The target is a predicted lipoprotein of the COG4315 family from Pseudomonas; the sequence may be one domain of it: MRLLPYLALLSLCSLSACGSAMAPATSAQTDKGPVLVDGKGMTLYTFERDKNGQSLCNGNCLQKWPALLAPDGAQPHGDWTVITRRDGALQWAYKGQPLYTWYQDSKPGETTGDNEGDVWHLARP
The starting binder is an antibody Fv, a heavy and a light variable domain, with residues numbered sequentially along each chain: VH: QVQLQQWGAGLLKPSETLSLTCGVYGESLGGKVWSWVRQPPGKRLEWIGEINYKKITIYHPSLKSRVTISLDMSKNQFSLNLTSVTAADTAVYFCARHDKPLGWAADPWGQGTLVTVSS VL: DIQMTQSPSFVSASVGDRVTITCRASQGIGRSLAWYQQKPGKAPKLVIYAGSKLHSGVPSRFSGSGSGTEFTLTISSLQPEDFATYYCQHNYDDISFGQGTKLEIK

Folding the sequences together gives this model.
Amino acid sequence: MRLLPYLALLSLCSLSACGSAMAPATSAQTDKGPVLVDGKGMTLYTFERDKNGQSLCNGNCLQKWPALLAPDGAQPHGDWTVITRRDGALQWAYKGQPLYTWYQDSKPGETTGDNEGDVWHLARP
Amino acid sequence: QVQLQQWGAGLLKPSETLSLTCGVYGESLGGKVWSWVRQPPGKRLEWIGEINYKKITIYHPSLKSRVTISLDMSKNQFSLNLTSVTAADTAVYFCARHDKPLGWAADPWGQGTLVTVSS
Amino acid sequence: DIQMTQSPSFVSASVGDRVTITCRASQGIGRSLAWYQQKPGKAPKLVIYAGSKLHSGVPSRFSGSGSGTEFTLTISSLQPEDFATYYCQHNYDDISFGQGTKLEIK
């Protein structure tokens, strides 16, 4: 058994493995401070009525506040968990709070959903 | 002093398309949400849908397949099209403005248009 | 879907009376509730927004209270011009109207 084959395998492992687990959201700075954003850079929000890791935003609520969908087979990791919505779709939750976008935000950096109806809040890292 | 005024045909036959227009006077369409609401005779008000100045639309699920709300910035107008009408679509139709400082409540409203679909 | 239920459906009252109308939401709606007054043949007029805020130009005898699932509209001293049908509306994420409360003179 040669040390060179092990070093080569470890090098390939370290290069490929480090970038494979991407968070469903990242942090971005806004005029209201740091927020979580989706893969398109759109601001994410939490819904105060969501309780015990369950989403209560359904129907017309979803048309205004699209859920941050998780792909089939998504696994929880760290502060990220996956909930099953009433319609069977999977949604990401951060620190137990399901995440959404706001339909009136049209570009990255907009935070116009903050404090909507006093029950919608910016998702903070 | 914002005023909303509505117009369009008030008598339709089954399967026709309802088409109403709401003109907005005294302000531009920007920064607001514009809705259509209807009231069947003797019944409660029913929200149909809305459009914002970015032309993003939201519709009541029961009407989504038949409804189109459109916005014309150059004419300062928005419109309602409801296809394949039946007698169940007979109602007074209202347009309305929603503004964030009013908690998105509707104010003002258009004058209303009675639409009758013959049986 | 959020359903709005008003009670009573009908009120008969005299000028000067205190009248209270109740609106119940099937789910919590925070303070996202408006009250409208509608007279026959007319468009609704906004009375109360955000549960309790009085709309500009509405007399101070009108007040709104509540949050969550239970809301009230109160007219502290009924005037002749207050006889109308009153509607509550959840006006935010799942928009729906109550069935109305008709207020008539006794």

The site on the target mixes charge with aromatic surface. Lys64 and Arg49 are positive, Glu116 and Asp118 are negative, Phe47 and Trp120 lie in strands, and Tyr103, Gln104, Asp105 and Ser106 form a loop. In the starting model, heavy Glu50 pairs with target Lys64, heavy Lys100 with Glu116, and light Arg31 with Asp118. Heavy Lys54 reaches the 104 to 110 stretch, heavy Ile56 and Ile58 rest against Tyr103, and heavy Trp104 meets Glu116. All structures and binding outcomes here are calculated, not measured, and only experiments could confirm them.

The first design puts phenylalanine in place of light Tyr92 and histidine in place of light Asp93, both in CDR-L3. Predicted binding is stronger, and both replacements are carried forward. Tyr92 lay against target Glu116 and made a backbone hydrogen bond to Lys64; Phe92 rests on Val119 instead. Asp93 had a salt bridge with Arg49 and a backbone-to-backbone bond with Cys61. His93 gives up both, but packs among Phe47, Cys61 and Trp120 and hydrogen-bonds to Trp120. Aromatic side chains probably suit this hydrophobic patch, though the pair cannot be separated here.

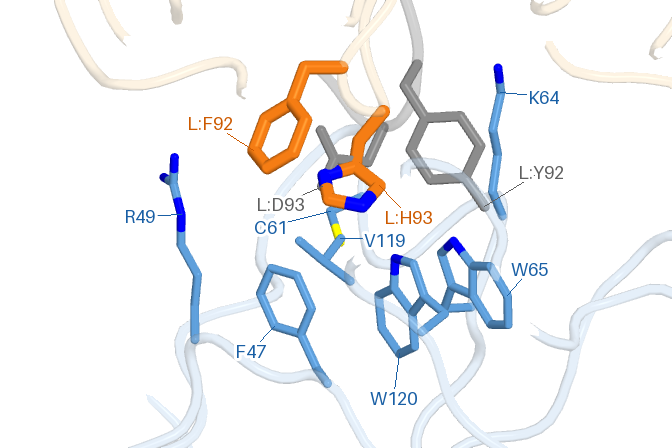
Light Phe92 and His93 in place of Tyr92 and Asp93, near target Phe47, Cys61, Val119 and Trp120, with the old side chains gray, the new ones orange and the target's residues blue. The close-ups each come from a single predicted structure, whose polar contacts are dashed; the text counts only contacts that most of the models share.

Next come methionine in place of light Phe92 and asparagine in place of light Asp94. The design is predicted to bind more weakly than the running best, which stays as it was. Phe92's packing on Val119 gives way to slight contact between Met92 and target Lys64 and Trp120. Asp94 had hydrogen-bonded to target Asn60, and Asn94 holds no steady contact. His93 also loses its bond to Trp120. Losing the aromatic ring and the negative charge may both matter, but the two replacements came together.

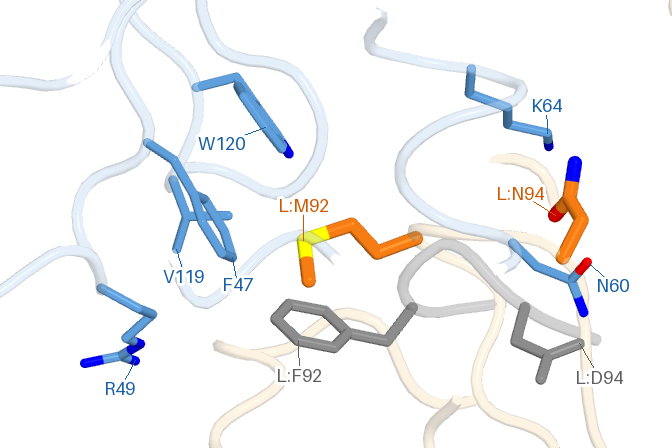
Light Met92 and Asn94 in place of Phe92 and Asp94, near target Asn60, Lys64, Val119 and Trp120.

The next design has histidine in place of heavy Tyr59, in CDR-H2, and aspartate in place of light Phe92. It underperforms the running best in silico and is set aside. His59 gains a backbone hydrogen bond to target Gln63, and Asp92 gains one to Lys64. Yet Asp92 no longer packs on Val119, and it sits close to Glu116. Two negative charges near each other are a likely cost, although the share due to His59 is unknown.

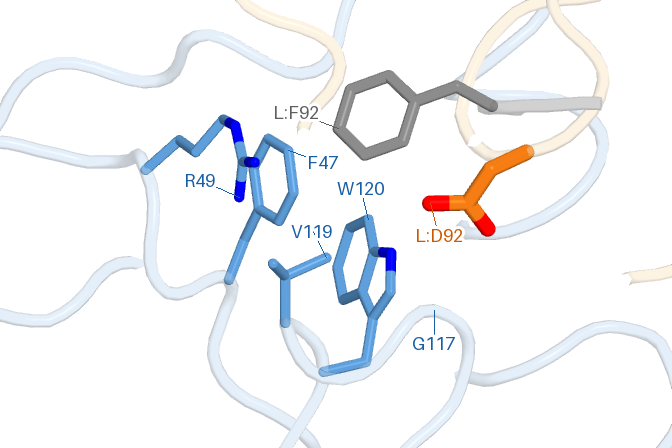
Light Asp92 in place of Phe92, near target Phe47, Arg49, Gly117, Val119 and Trp120.

Phenylalanine in place of heavy Tyr53, in CDR-H2, is a single replacement. It is predicted to be helpful and joins the running best. Tyr53 had no steady contact with the target, whereas Phe53 packs on Gln104. The less polar ring may settle more easily against that side chain.

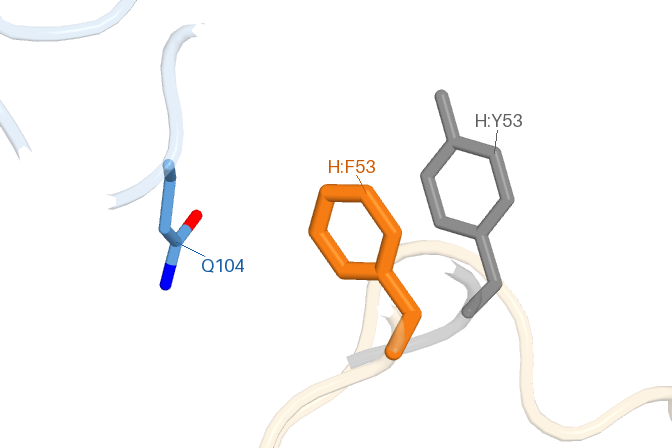
Heavy Phe53 in place of Tyr53, near target Gln104.

Tyrosine in place of heavy Asn52 is now combined with proline in place of light Phe92. The pair is expected to reduce affinity, so the running best stands. Tyr52 packs on Gln104, but Phe53 loses its own packing there, and Lys54 trades its bonds to the backbone of Tyr103 and Asp105 for one to Ser106. In the light chain, Pro92 makes a backbone hydrogen bond to Lys64 but gives up Phe92's packing on Phe47 and Val119. That loss of aromatic surface is a plausible reason, with Tyr52's part unresolved.

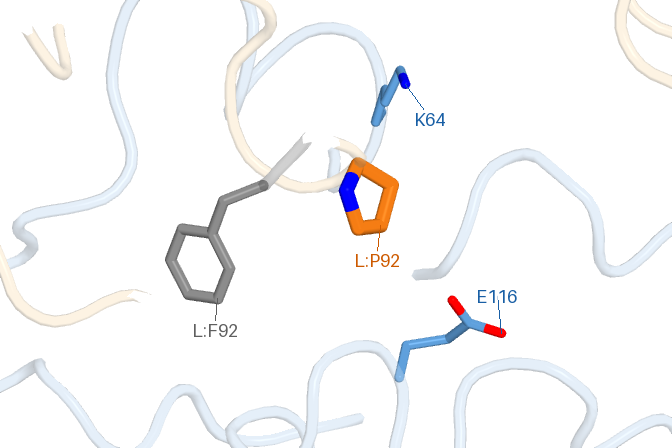
Light Pro92 in place of Phe92, with the old binder laid onto the new pose, near target Lys64 and Glu116.

Proline in place of light Ser32, in CDR-L1, is tried alone. Predicted binding is weaker, and the replacement is not kept. Ser32 only grazes target Gly117, while Pro32 packs on it. Elsewhere, light Gly28 loses its backbone hydrogen bond to Arg49, and heavy Phe53 loses its packing on Gln104. The added contact at Gly117 evidently does not make up for the rest.

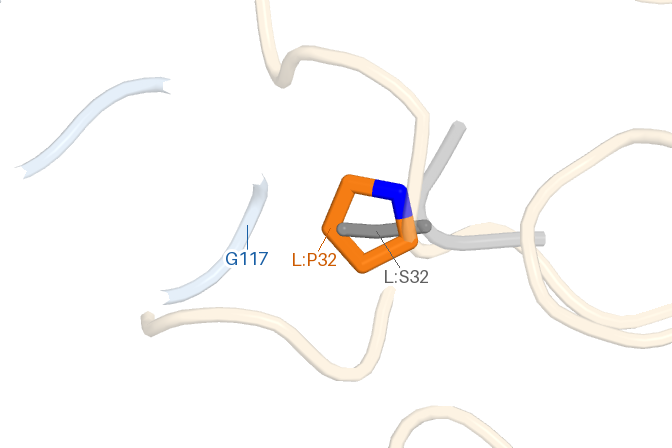
Light Pro32 in place of Ser32, near target Gly117.

The following design carries asparagine in place of heavy Lys100, in CDR-H3, and leucine in place of light Ser32. It is predicted to bind more weakly than the running best, which is unchanged. Lys100 had a salt bridge with Glu116 and a hydrogen bond to the backbone of Thr112; Asn100 keeps only a hydrogen bond to Glu116. Leu32 gains packing on Gly117. Loss of the positive charge opposite Glu116 is a reasonable suspect, but Leu32 may contribute too.

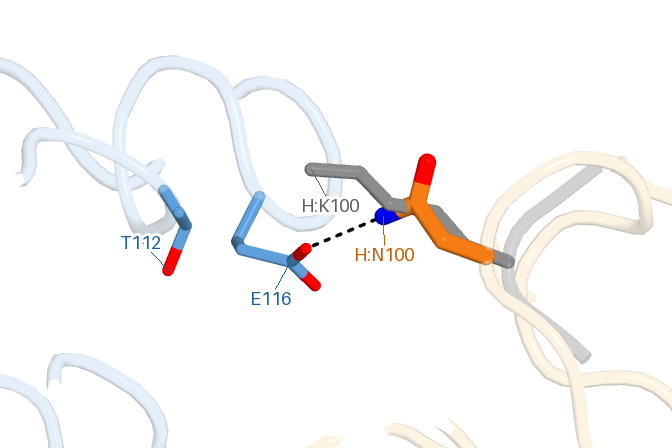
Heavy Asn100 in place of Lys100, near target Thr112 and Glu116.

Lysine in place of heavy Asn52 is paired with alanine in place of light Asp94. The combination is predicted to be strongly harmful and goes no further. Lys52 packs on Gln104, but Phe53's packing there disappears, as do Lys54's bonds to the backbone of Tyr103 and Asp105. Ala94 still touches Asn60 but cannot form Asp94's side-chain hydrogen bond. The model does not say which replacement costs more.

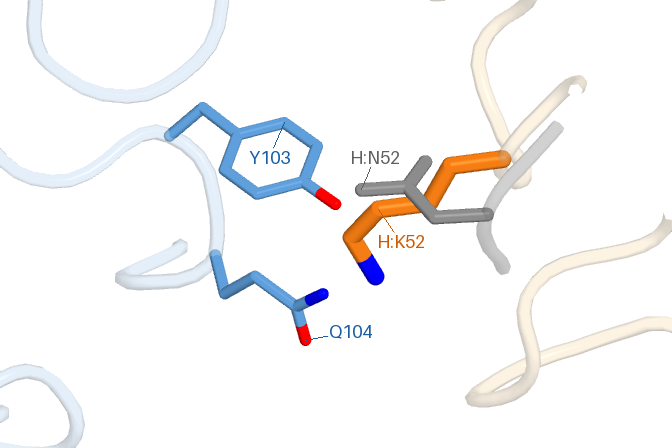
Heavy Lys52 in place of Asn52, near target Tyr103 and Gln104.

Asparagine in place of heavy Trp104, in CDR-H3, stands by itself. This design underperforms in silico, and Trp104 is retained. Asn104 preserves the hydrogen bond to Glu116 but not the packing on Gln104, and Phe53's packing on Gln104 goes as well. The broad surface of tryptophan is probably what is missed.

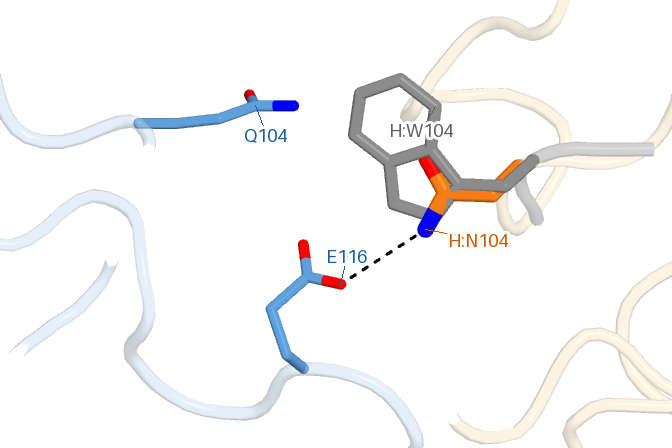
Heavy Asn104 in place of Trp104, near target Gln104 and Glu116.

Glutamine in place of heavy His98 and aspartate in place of light His93 are made together. Predicted binding is much weaker, and neither is carried forward. Position 98 has no steady target contact before or after. Asp93 packs only on Cys61, where His93 also packed on Phe47 and Trp120, hydrogen-bonded to Trp120 and made a backbone hydrogen bond to Lys64. The salt bridge between heavy Glu50 and Lys64 is lost too, despite new bonds from Lys54 to Ser106 and the backbone of Gln104. Losing the histidine ring is the likelier explanation, though Gln98 cannot be excluded.

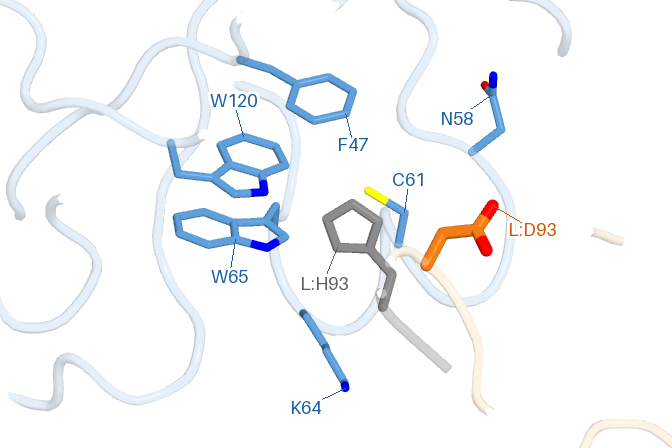
Light Asp93 in place of His93, near target Phe47, Cys61, Lys64 and Trp120.

Glycine in place of light Asp94 is the only replacement in the next design. It is expected to reduce affinity, and Asp94 stays. Asp94 hydrogen-bonds to Asn60 and packs on it, whereas Gly94, with no side chain, merely grazes it. The missing polar contact is the simplest explanation, though heavy-chain contacts shift as well.

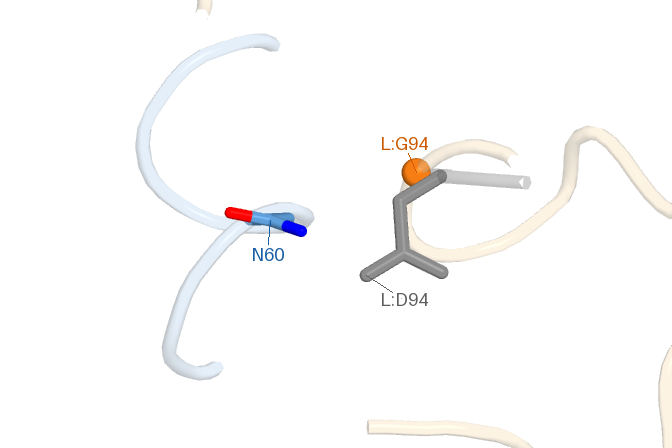
Light Gly94 in place of Asp94, near target Asn60.

Tryptophan in place of heavy Lys54 now accompanies isoleucine in place of heavy Trp104. The pair is predicted to be severely harmful, leaving the running best intact. Lys54 had bonded to the backbone of Tyr103 and Asp105 and packed on Gln104 and Ser106; Trp104 had packed on Gln104 and bonded to Glu116. The model places neither new side chain reliably, so their contacts cannot explain the result. What can be said is that the lysine's charge and the tryptophan's ring are both gone.

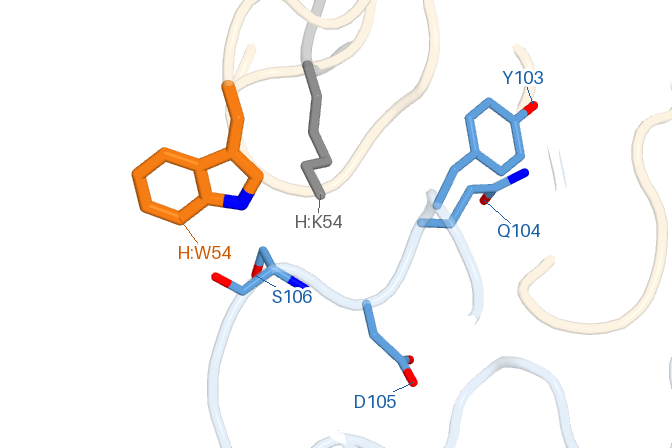
Heavy Trp54 in place of Lys54, near target Tyr103, Gln104, Asp105 and Ser106.

Alanine in place of light Phe92 tests that position alone. Predicted binding is weaker, and Phe92 remains. Ala92 makes a backbone hydrogen bond to Lys64 but loses the packing on Phe47 and Val119. New backbone bonds from heavy Tyr59 to Gln63 and from light His93 to Cys61 do not rescue the design. The small side chain probably leaves too little hydrophobic contact.

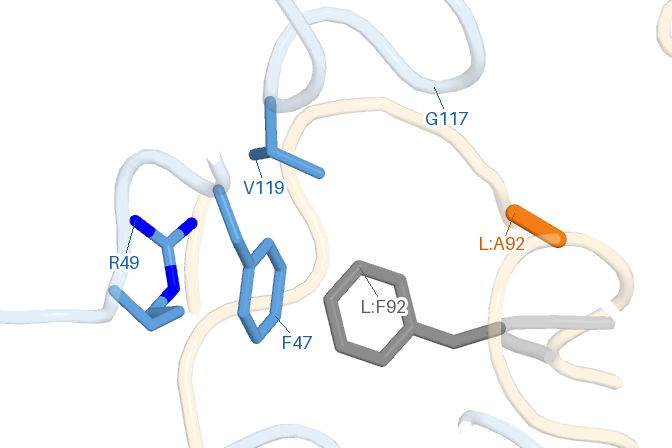
Light Ala92 in place of Phe92, near target Phe47, Arg49, Gly117 and Val119.

Serine in place of light Ile95, also in CDR-L3, is another lone replacement. It outperforms the running best in silico and is carried forward. Neither Ile95 nor Ser95 has a steady target contact, so the contacts leave the gain unexplained.

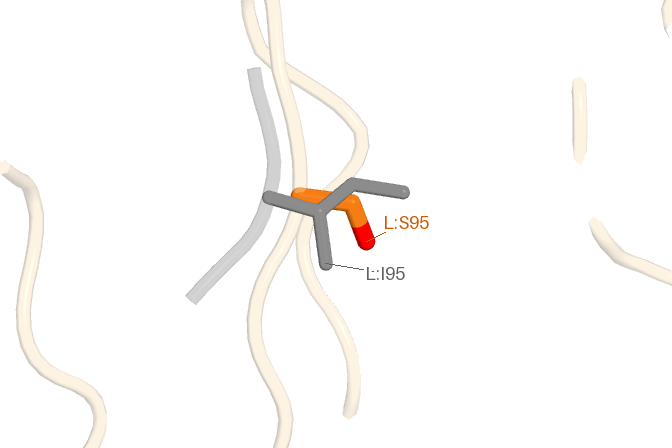
Light Ser95 in place of Ile95, with no target residue close enough to be drawn.

Valine in place of heavy Lys54 follows. This design is predicted to bind more weakly, and the lysine is kept. Lys54 hydrogen-bonds to the backbone of Tyr103 and Asp105; Val54 has only slight contact with Tyr103. A nonpolar side chain cannot replace those bonds, which probably accounts for the drop.

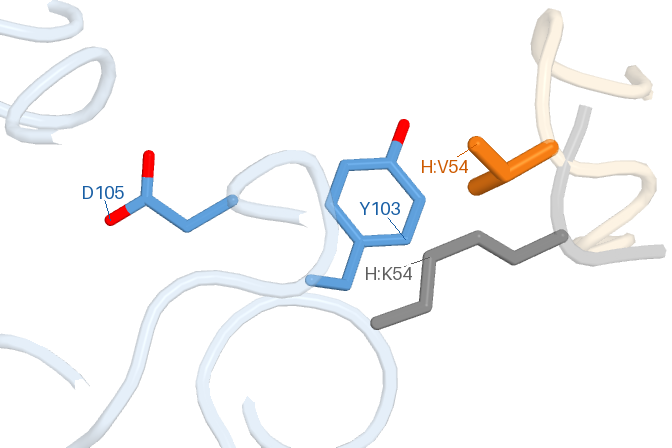
Heavy Val54 in place of Lys54, near target Tyr103 and Asp105.

Valine in place of heavy Ile58 and serine in place of heavy Gly103 are introduced together. The design is predicted to bind more tightly, and both enter the running best. Val58 keeps Ile58's packing on Asn60 and Lys64 but not on Gln63. Position 103 has no steady contact either way. Meanwhile, heavy Gly31 gains a backbone hydrogen bond to Gln104, and heavy Asn52 bonds to Gln104 and to the backbone of Tyr103. These new polar contacts may help, but neither replacement can claim the gain alone.

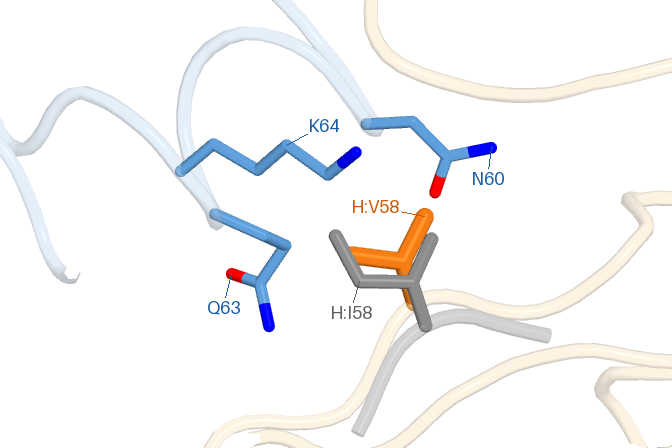
Heavy Val58 in place of Ile58, near target Asn60, Gln63 and Lys64.

This design is the best of the series, with predicted binding far stronger than the starting antibody's: VH: QVQLQQWGAGLLKPSETLSLTCGVYGESLGGKVWSWVRQPPGKRLEWIGEINFKKITVYHPSLKSRVTISLDMSKNQFSLNLTSVTAADTAVYFCARHDKPLSWAADPWGQGTLVTVSS VL: DIQMTQSPSFVSASVGDRVTITCRASQGIGRSLAWYQQKPGKAPKLVIYAGSKLHSGVPSRFSGSGSGTEFTLTISSLQPEDFATYYCQHNFHDSSFGQGTKLEIK

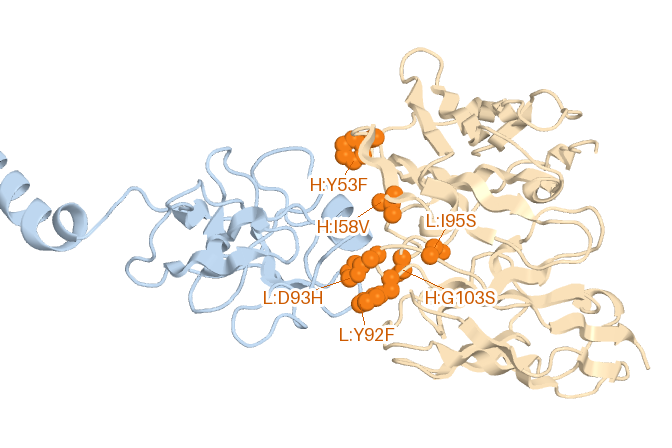
The whole complex, with the target pale blue, the binder pale orange and the side chains that differ from the start shown as orange spheres.

For this target, the predictions favor an aromatic, nonpolar side chain at light 92: phenylalanine packs near Val119, and alanine alone is enough to weaken the design. Methionine, aspartate and proline fared no better, each alongside another replacement. Histidine suits light 93, between Phe47, Cys61 and Trp120; aspartate is disfavored there, though both comparisons involved a second change. Light 94 wants aspartate to hold Asn60, as the glycine design shows.

On the heavy chain, position 54 wants lysine for the Tyr103 to Asp105 backbone, position 53 favors phenylalanine against Gln104, and position 104 needs tryptophan's surface as well as its bond to Glu116. Lysine at 100, opposite Glu116, and asparagine at 52 look worth keeping, on evidence from paired replacements only. Valine at 58 is acceptable on the same terms.

What to avoid is negative charge near Glu116, loss of aromatic surface at light 92 or heavy 104, and bulk at light 32, where extra packing on Gly117 has not paid off. The gain from serine at light 95 is a reminder that a position without target contacts can still matter in the predictions.